# Designing a minibinder against a Flavobacteriales HEPN domain

The binder covers a mostly helical face of a HEPN domain-containing protein from Flavobacteriales. This surface runs from a hydrophobic stretch, through polar and acidic side chains, to an exposed phenylalanine.

Target sequence: METEAIKYFVNAAQKLDQANKELFKPEEDIVTYLVCKNSQYAIENYLKGYLLRKGIEPNEHQTIDGLYEQCKIINKDFEKVDLSEFNCKSSLDLDSKYCNNVSKVNKCFDAADSLDTFLRQQKII

Starting binder, 93 residues: NKKKRSEKNIKLIEEIAEVLDLIYEGYVQGDKEAAEILGISKEEADEKLDVLEKVFAALANDEEIEDEEILMALQIILTILGTNIRYNQKKRQ

The binder lays helix 4 along the target from I6 to F24, while helix 1 meets the target's N11 and Q14. Substitutions are always in the binder, and the residues they contact are the target's. All structures and binding outcomes here are predicted by a model, and none is measured in an assay.

## The end of helix 4

The first mutant changes K to N at position 11, K to P at 91 and R to K at 92. K11 hydrogen-bonds to the target's N11, K91 rests on F24, and R92 bonds to N20 while touching L23 and F24. From what the model says, these substitutions likely diminish binding. No reliable pose emerges, though proline may disturb the helix end.

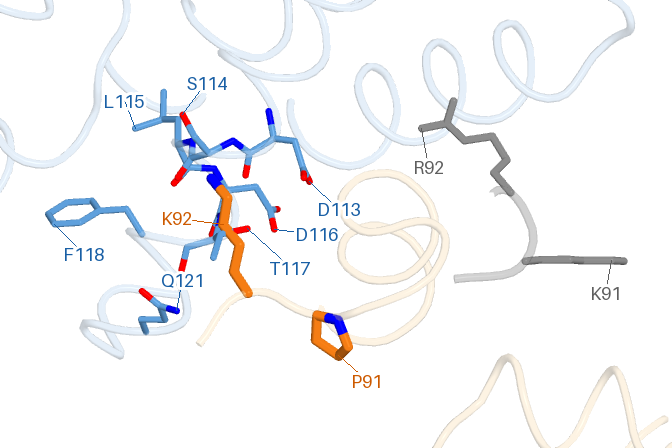
R to K at 92 and K to P at 91 are overlaid on the earlier pose near target D113, D116 and T117, with old side chains gray, new ones orange and target residues blue. Only one of the repeated predictions is pictured each time, with dashes for its possible hydrogen bonds; only those that persist from model to model count as bonds in the text.

The next mutant changes R to I at position 86, K to R at 91 and R to N at 92. R86 forms salt bridges with D113 and D116 and a hydrogen bond to T117; the other two lie on F24. Engagement with the target likely fades. The pose is uncertain, but isoleucine cannot pair with acidic side chains, a plausible cost.

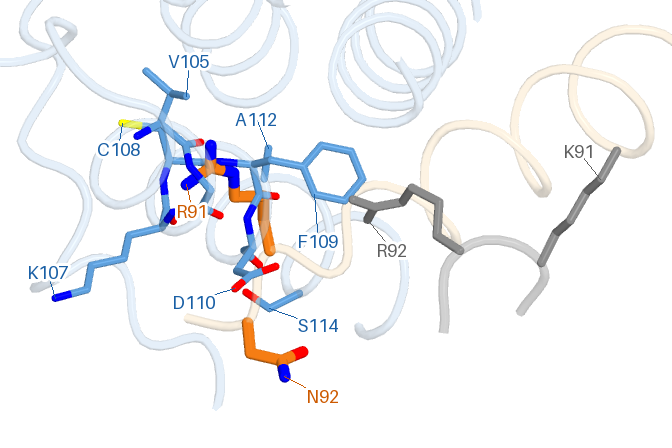
R to N at 92 and K to R at 91 are overlaid on the earlier pose, with target F109, D110 and A112.

## Around the target's Q14, D17 and K21

This mutant changes E to M at position 15, N to D at 61 and I to L at 70. E15 hydrogen-bonds to Q14, N61 has no lasting contact, and I70 grazes T3. With these included, the binder is expected to outbind the starting design, and they carry forward. M15 lies against V10 and Q14, while D61 and L70 add little contact. Covering V10 with a nonpolar chain may help, though no substitution is tested alone.

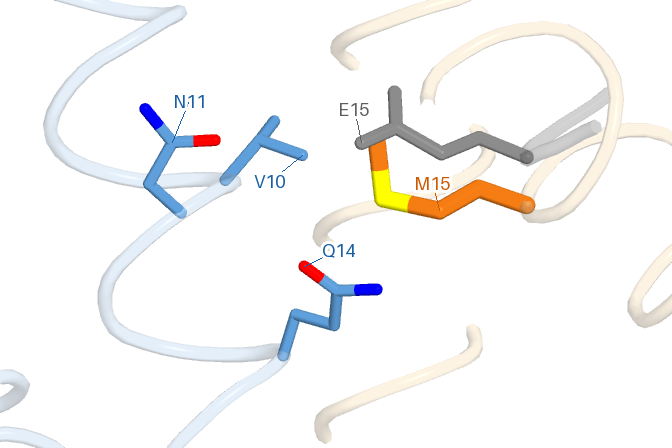
E to M at position 15 is shown with target V10, N11 and Q14.

Next come L to V at position 71, L to H at 81 and N to D at 88. L71 touches E2 and I6, L81 covers A13, Q14 and D17, and N88 brushes N20 and F24. Predicted affinity turns out higher, making this the best design so far. H81 keeps leucine's contacts and adds a hydrogen bond to D17, which may suit this partly polar site. D88 bonds to N20, pairs with K21 and touches F24, although it sits near the like-charged D17. V71 meets T3 and I6, and the binder's I77 now reaches V10, while its I85, Q89 and K91 lose contacts with N20, F109 and F24 respectively.

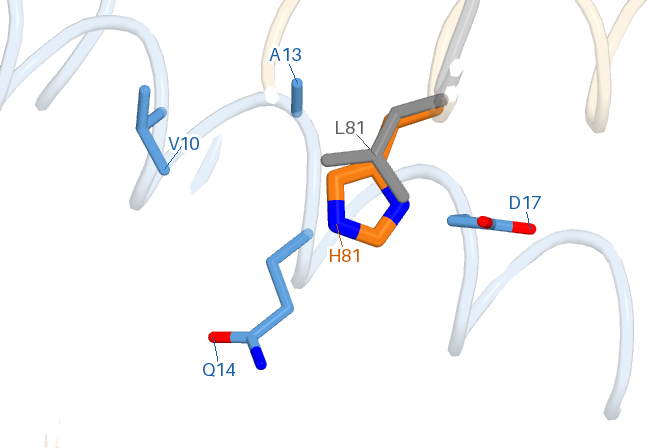
L to H at position 81 is shown with target A13, Q14 and D17.

The following mutant changes M to Q at position 15, E to S at 18 and D to M at 88. M15 covers V10 and Q14, E18 skims Q14, and D88 sits among D17, N20, K21 and F24. The modelled interface becomes much stronger, and all three substitutions are kept. Q15 hydrogen-bonds to N11 and Q14, M88 lies across K21 and F24, and S18 stays peripheral. Matching amides with an amide and removing an acid near D17 may together outweigh the lost salt bridge.

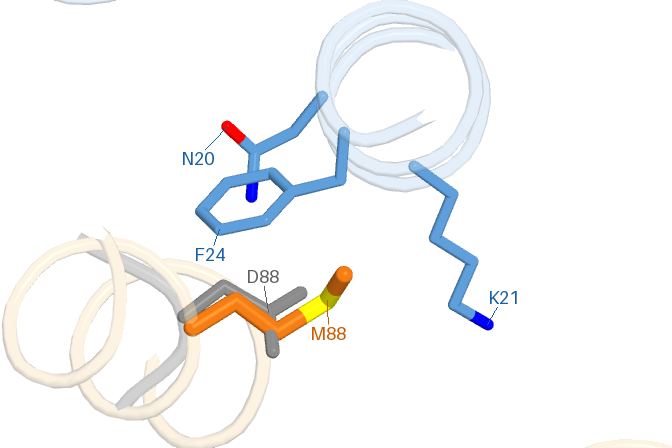
D to M at position 88 is shown with target N20, K21 and F24.

Another mutant changes H to L at position 81, N to R at 84 and M to N at 88. H81 and N84 both hydrogen-bond to D17, and M88 covers K21 and F24. The model suggests that this diminishes binding. L81 keeps the packing without the bond, and N88 makes only glancing contacts. R84 forms a salt bridge with D17 but approaches the positive K21, which may offset that gain.

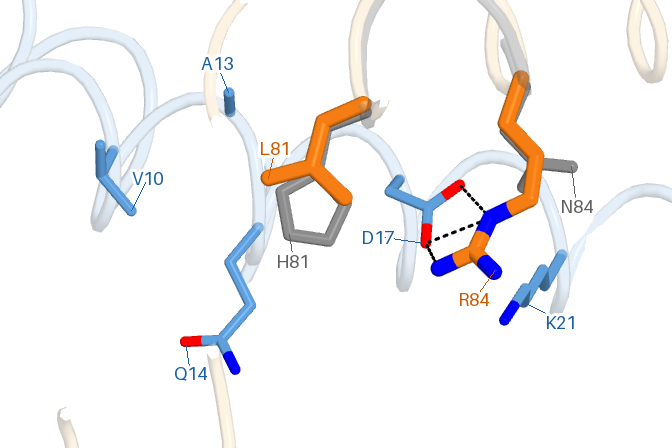
H to L at 81 and N to R at 84 are shown with target Q14, D17 and K21.

## The hydrophobic stretch around the target's V10

Here the substitutions are Q to R at position 15, D to E at 67 and L to F at 78. Q15 bonds to N11 and Q14, and D67 grazes T3. L78 nestles against F9, V10 and I125, with a backbone hydrogen bond to R120. Engagement likely fades sharply, and the model finds no dependable pose. A rigid ring may be too bulky for leucine's site.

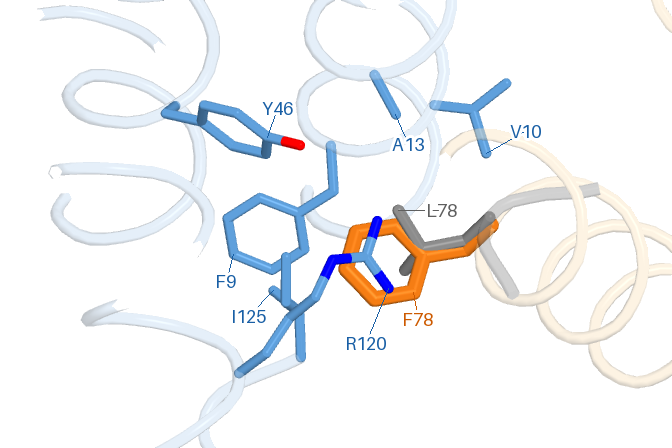
L to F at position 78 is overlaid on the earlier pose, with target F9, V10, R120 and I125.

The next mutant combines Q to F at position 15, I to L at 77 and R to Q at 86. Q15 bonds to N11 and Q14, I77 touches V10, and R86 pairs with D113 and D116. The binder is predicted to fall far below the best design so far. Its placement is unresolved, but losing both the amide at 15 and the charge at 86 could explain the drop.

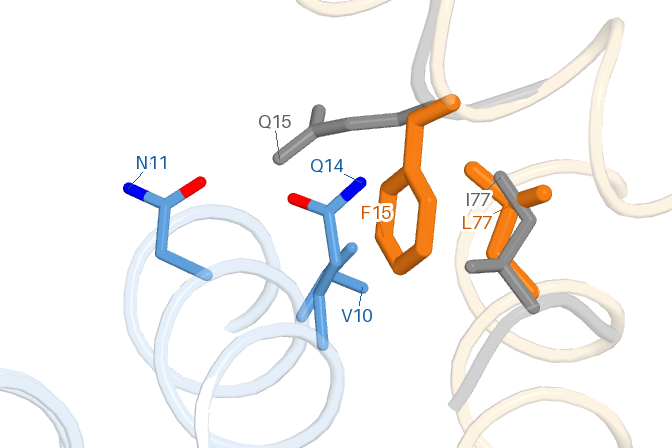
Q to F at 15 and I to L at 77 are overlaid on the earlier pose, with target V10, N11 and Q14.

Q to F at position 15 returns with L to Y at 70 and H to Q at 81. Q15 bonds to N11 and Q14, L70 now rests on T3, and H81 bonds to D17. Computed affinity turns out much lower. F15 lies on V10 and Q14, Y70 touches T3 and K7, and Q81 turns from D17 to bond with the backbone of V10. The binder's N84 and M88 also lose packing on D17 and K21. The added aromatic contact apparently cannot make up for these losses.

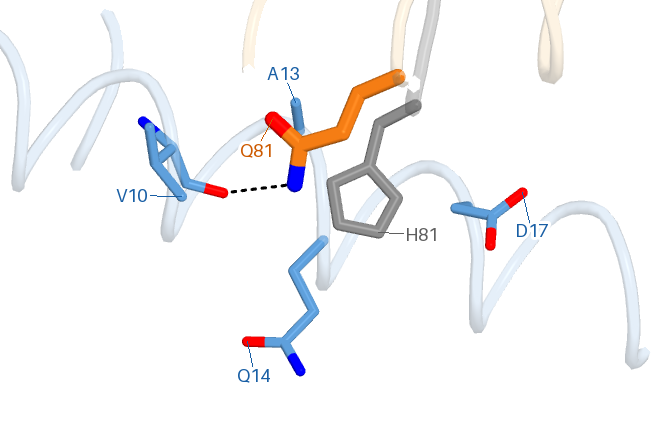
H to Q at position 81 is shown with target V10, A13, Q14 and D17.

This mutant changes V to E at position 71, Q to S at 75 and I to L at 77. V71 touches T3 and I6, Q75 skims I6, and I77 meets V10. The predicted interface becomes neither stronger nor weaker, and the best design so far stands. Each new residue keeps its predecessor's partners, and E71 adds a hydrogen bond to T3. This edge seems tolerant, and leucine at 77 is an unlikely cause of the earlier drop.

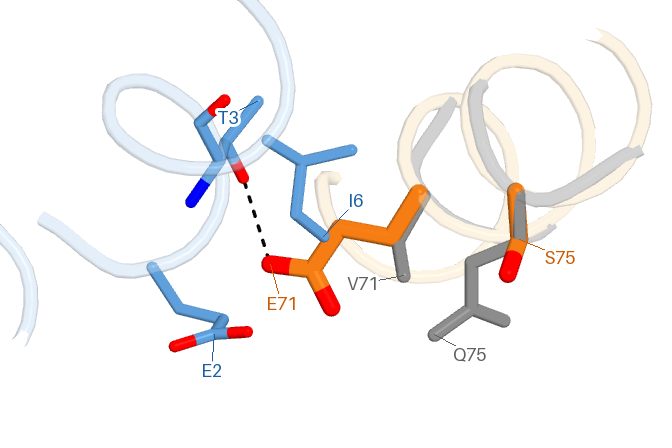
V to E at 71 and Q to S at 75 are shown with target E2, T3 and I6.

## The acidic patch and its neighbors

Next are D to L at position 67, Q to L at 89 and R to F at 92. D67 grazes T3, Q89 hydrogen-bonds to D113, and R92 lies on F24. According to the model, binding likely diminishes greatly. No pose is trustworthy, though leucine would deprive D113 of a polar partner.

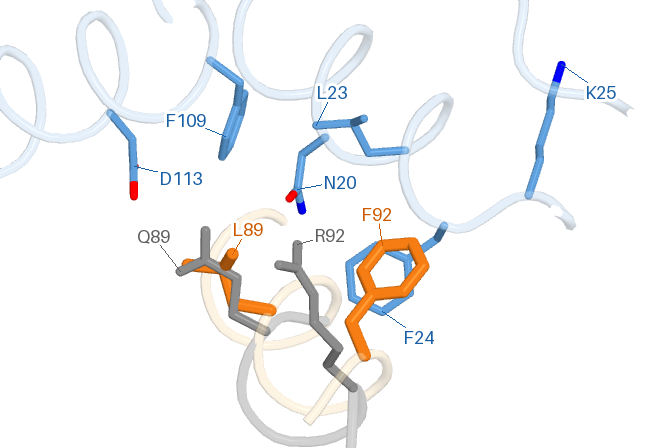
Q to L at 89 and R to F at 92 are overlaid on the earlier pose, with target F24, F109 and D113.

The following mutant changes K to M at position 11, I to D at 85 and M to A at 88. K11 now bonds to Y41, I85 sits against L16 and D17, and M88 covers K21 and F24. Engagement likely weakens severely. M11 and A88 hardly reach the target, and D85 puts a negative charge beside D17. Repulsion may contribute to the wider damage: the binder's H81 loses its bond to D17, and its R86 loses the salt bridge with D113.

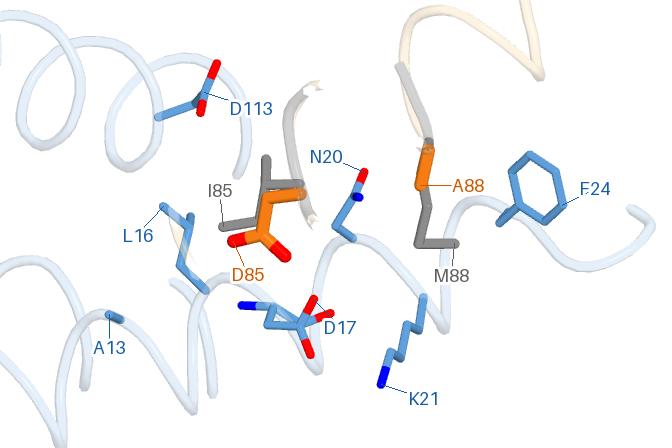
I to D at 85 and M to A at 88 are shown with target L16, D17, K21 and F24.

Another mutant changes K to E at position 11, N to K at 84 and R to E at 86. Their original partners are Y41, D17, and the cluster of D113, D116 and T117. The binder is expected to greatly underperform the best design so far. E86 makes no lasting contact, consistent with repulsion from the acids. K84 pairs with D17 but nears K21, as arginine did. E11 only brushes Q14, and the binder's Q15 loses its hydrogen bonds.

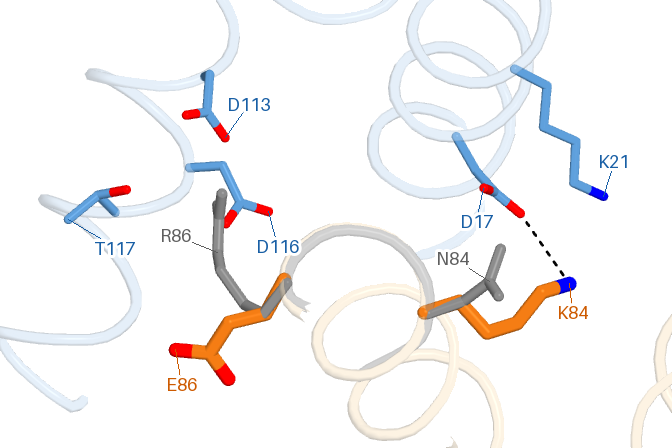
N to K at 84 and R to E at 86 are shown with target D17, K21, D113 and D116.

Now come L to Y at position 12, Q to N at 15 and R to I at 86. L12 skims K7, Q15 bonds to N11 and Q14, and R86 pairs with D113 and D116. Predicted affinity comes out far lower, with no settled pose. Isoleucine again leaves the acids unpaired, and the shorter amide at 15 may fall short of its partners.

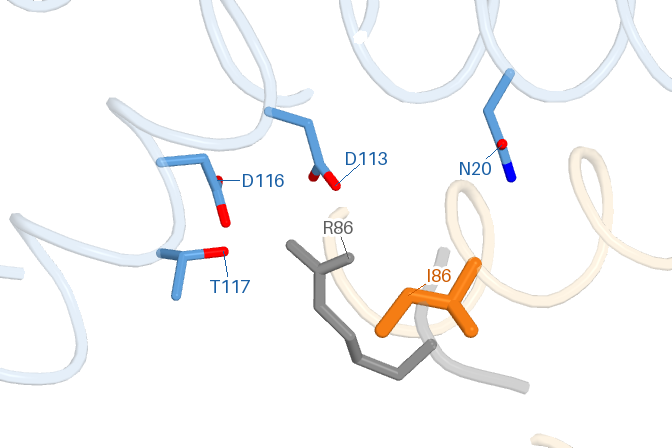
R to I at position 86 is overlaid on the earlier pose, with target D113, D116 and T117.

This mutant changes L to A at position 74, I to E at 85 and Q to R at 89. L74 covers I6 and V10, I85 meets L16 and D17, and Q89 bonds to D113. The modelled interface becomes much weaker and cannot be placed reliably. Alanine probably leaves a hydrophobic gap, while glutamate would again put an acid near D17.

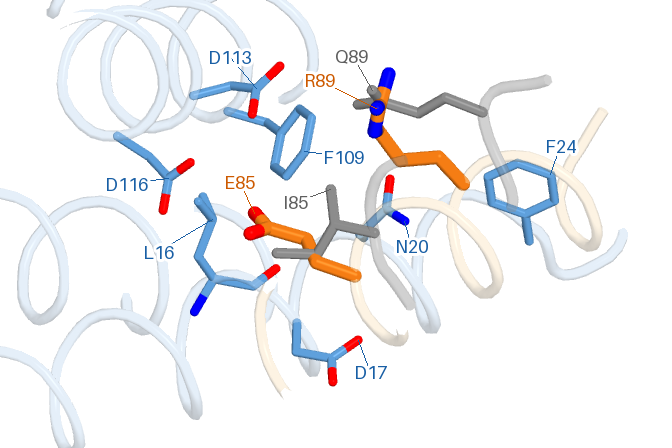
I to E at 85 and Q to R at 89 are overlaid on the earlier pose, with target L16, D17 and D113.

## Helix 4 against the target's I6 and R120

The next substitutions are D to N at position 67, L to F at 78 and M to F at 88. D67 grazes T3, L78 fits against F9, V10 and I125, and M88 spans K21 and F24. The model indicates a large loss of binding and gives no credible pose. Phenylalanine at 78 is shared with an earlier large loss, supporting the suspicion of crowding without isolating it.

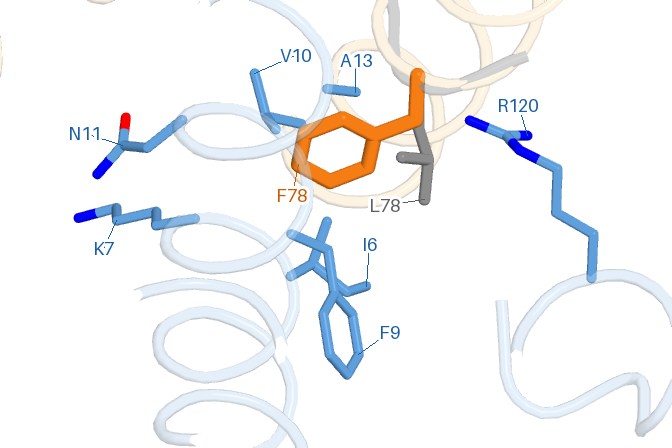
L to F at position 78 is overlaid on the earlier pose, with target F9, V10, A13 and R120.

Another mutant combines L to H at position 12, L to F at 74 and R to M at 86. L12 brushes K7, L74 covers I6 and V10, and R86 pairs with D113 and D116. Engagement likely falls off steeply, and the pose is indeterminate. Methionine offers length without charge, and the ring at 74 may fit poorly.

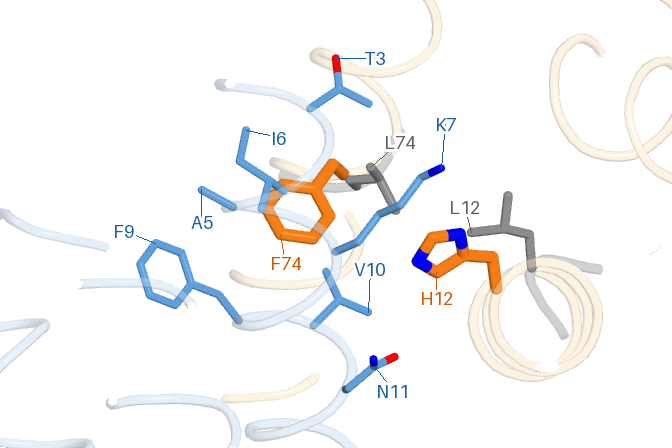
L to F at 74 and L to H at 12 are overlaid on the earlier pose, with target I6, K7 and V10.

Here the changes are Q to N at position 15, Q to F at 75 and G to M at 82. Q15 bonds to N11 and Q14, while Q75 and G82 lightly touch I6 and R120 respectively. The binder is predicted to trail the best design so far by a wide margin. N15 touches Q14 without hydrogen bonding, F75 lies on I6, and M82 presses on R120. The binder's L78 loses its backbone bond to R120, and its R86 now lies near that same positive residue, suggesting that bulk at 82 disturbs the arginine.

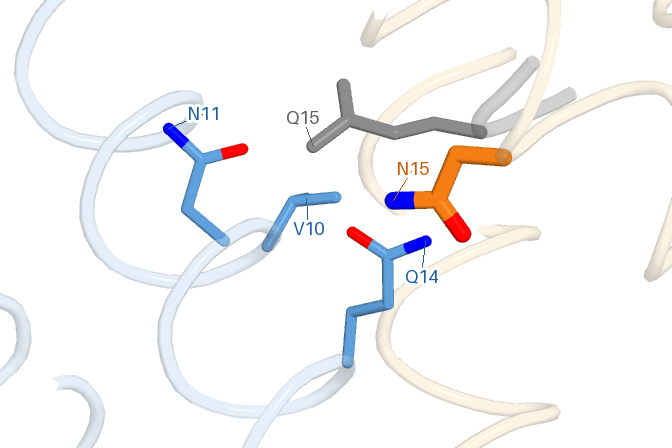
Q to N at position 15 is shown with target V10, N11 and Q14.

The next mutant changes L to V at position 74, G to W at 82 and M to L at 88. L74 covers I6 and V10, G82 skims R120, and M88 spans K21 and F24. Computed affinity turns out far lower. Without a reliable pose the cause is uncertain, but tryptophan could crowd R120, and valine may be too short.

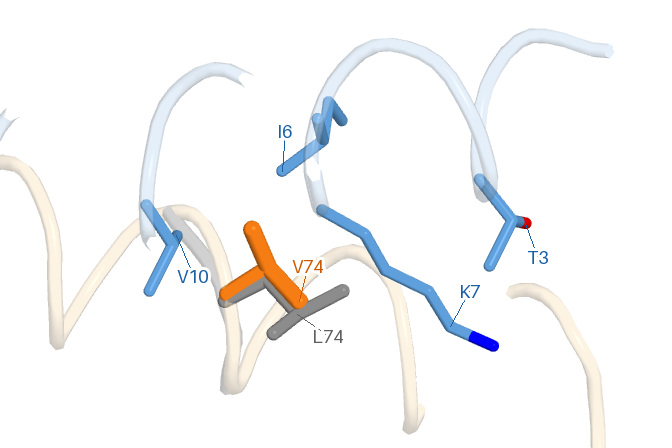
L to V at position 74 is overlaid on the earlier pose, with target I6, K7 and V10.

## What the target wants

The best design overall is the mutant that introduced Q15, S18 and M88, carrying D61, L70, V71 and H81 from earlier. It is predicted to bind far better than the start, with a confidently modelled interface.

Final sequence: NKKKRSEKNIKLIEQIASVLDLIYEGYVQGDKEAAEILGISKEEADEKLDVLEKVFAALADDEEIEDEELVMALQIILTIHGTNIRYMQKKRQ

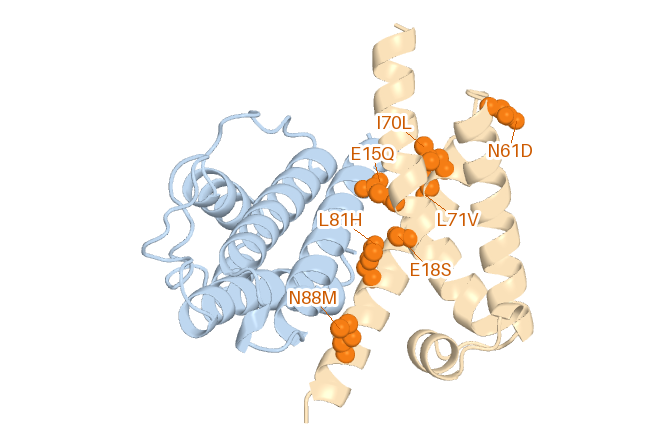
The final complex shows the target in pale blue, the binder in pale orange and the side chains that differ from the start as orange spheres.

Because substitutions come in groups, single-position preferences are inferences. The predictions favor leucines at binder positions 74 and 78 over the target's I6, F9, V10 and I125, isoleucine at 85 against L16, and flexible methionine at 88 across K21 and F24.

On the polar surface, they favor arginine at 86 for D113 and D116, since every mutant replacing it fares worse. They also favor histidine at 81 and asparagine at 84 for D17, and glutamine at 15 for N11 and Q14. The binder's K11, Q89 and R92 complete the interface at Y41, D113 and F24.

Positions 71, 75 and 77 appear to allow some variation. The predictions argue against acids at 85 or 86, positive charges at 84, bulk at 82, aromatic rings at 15 or 78, and resizing the leucine at 74.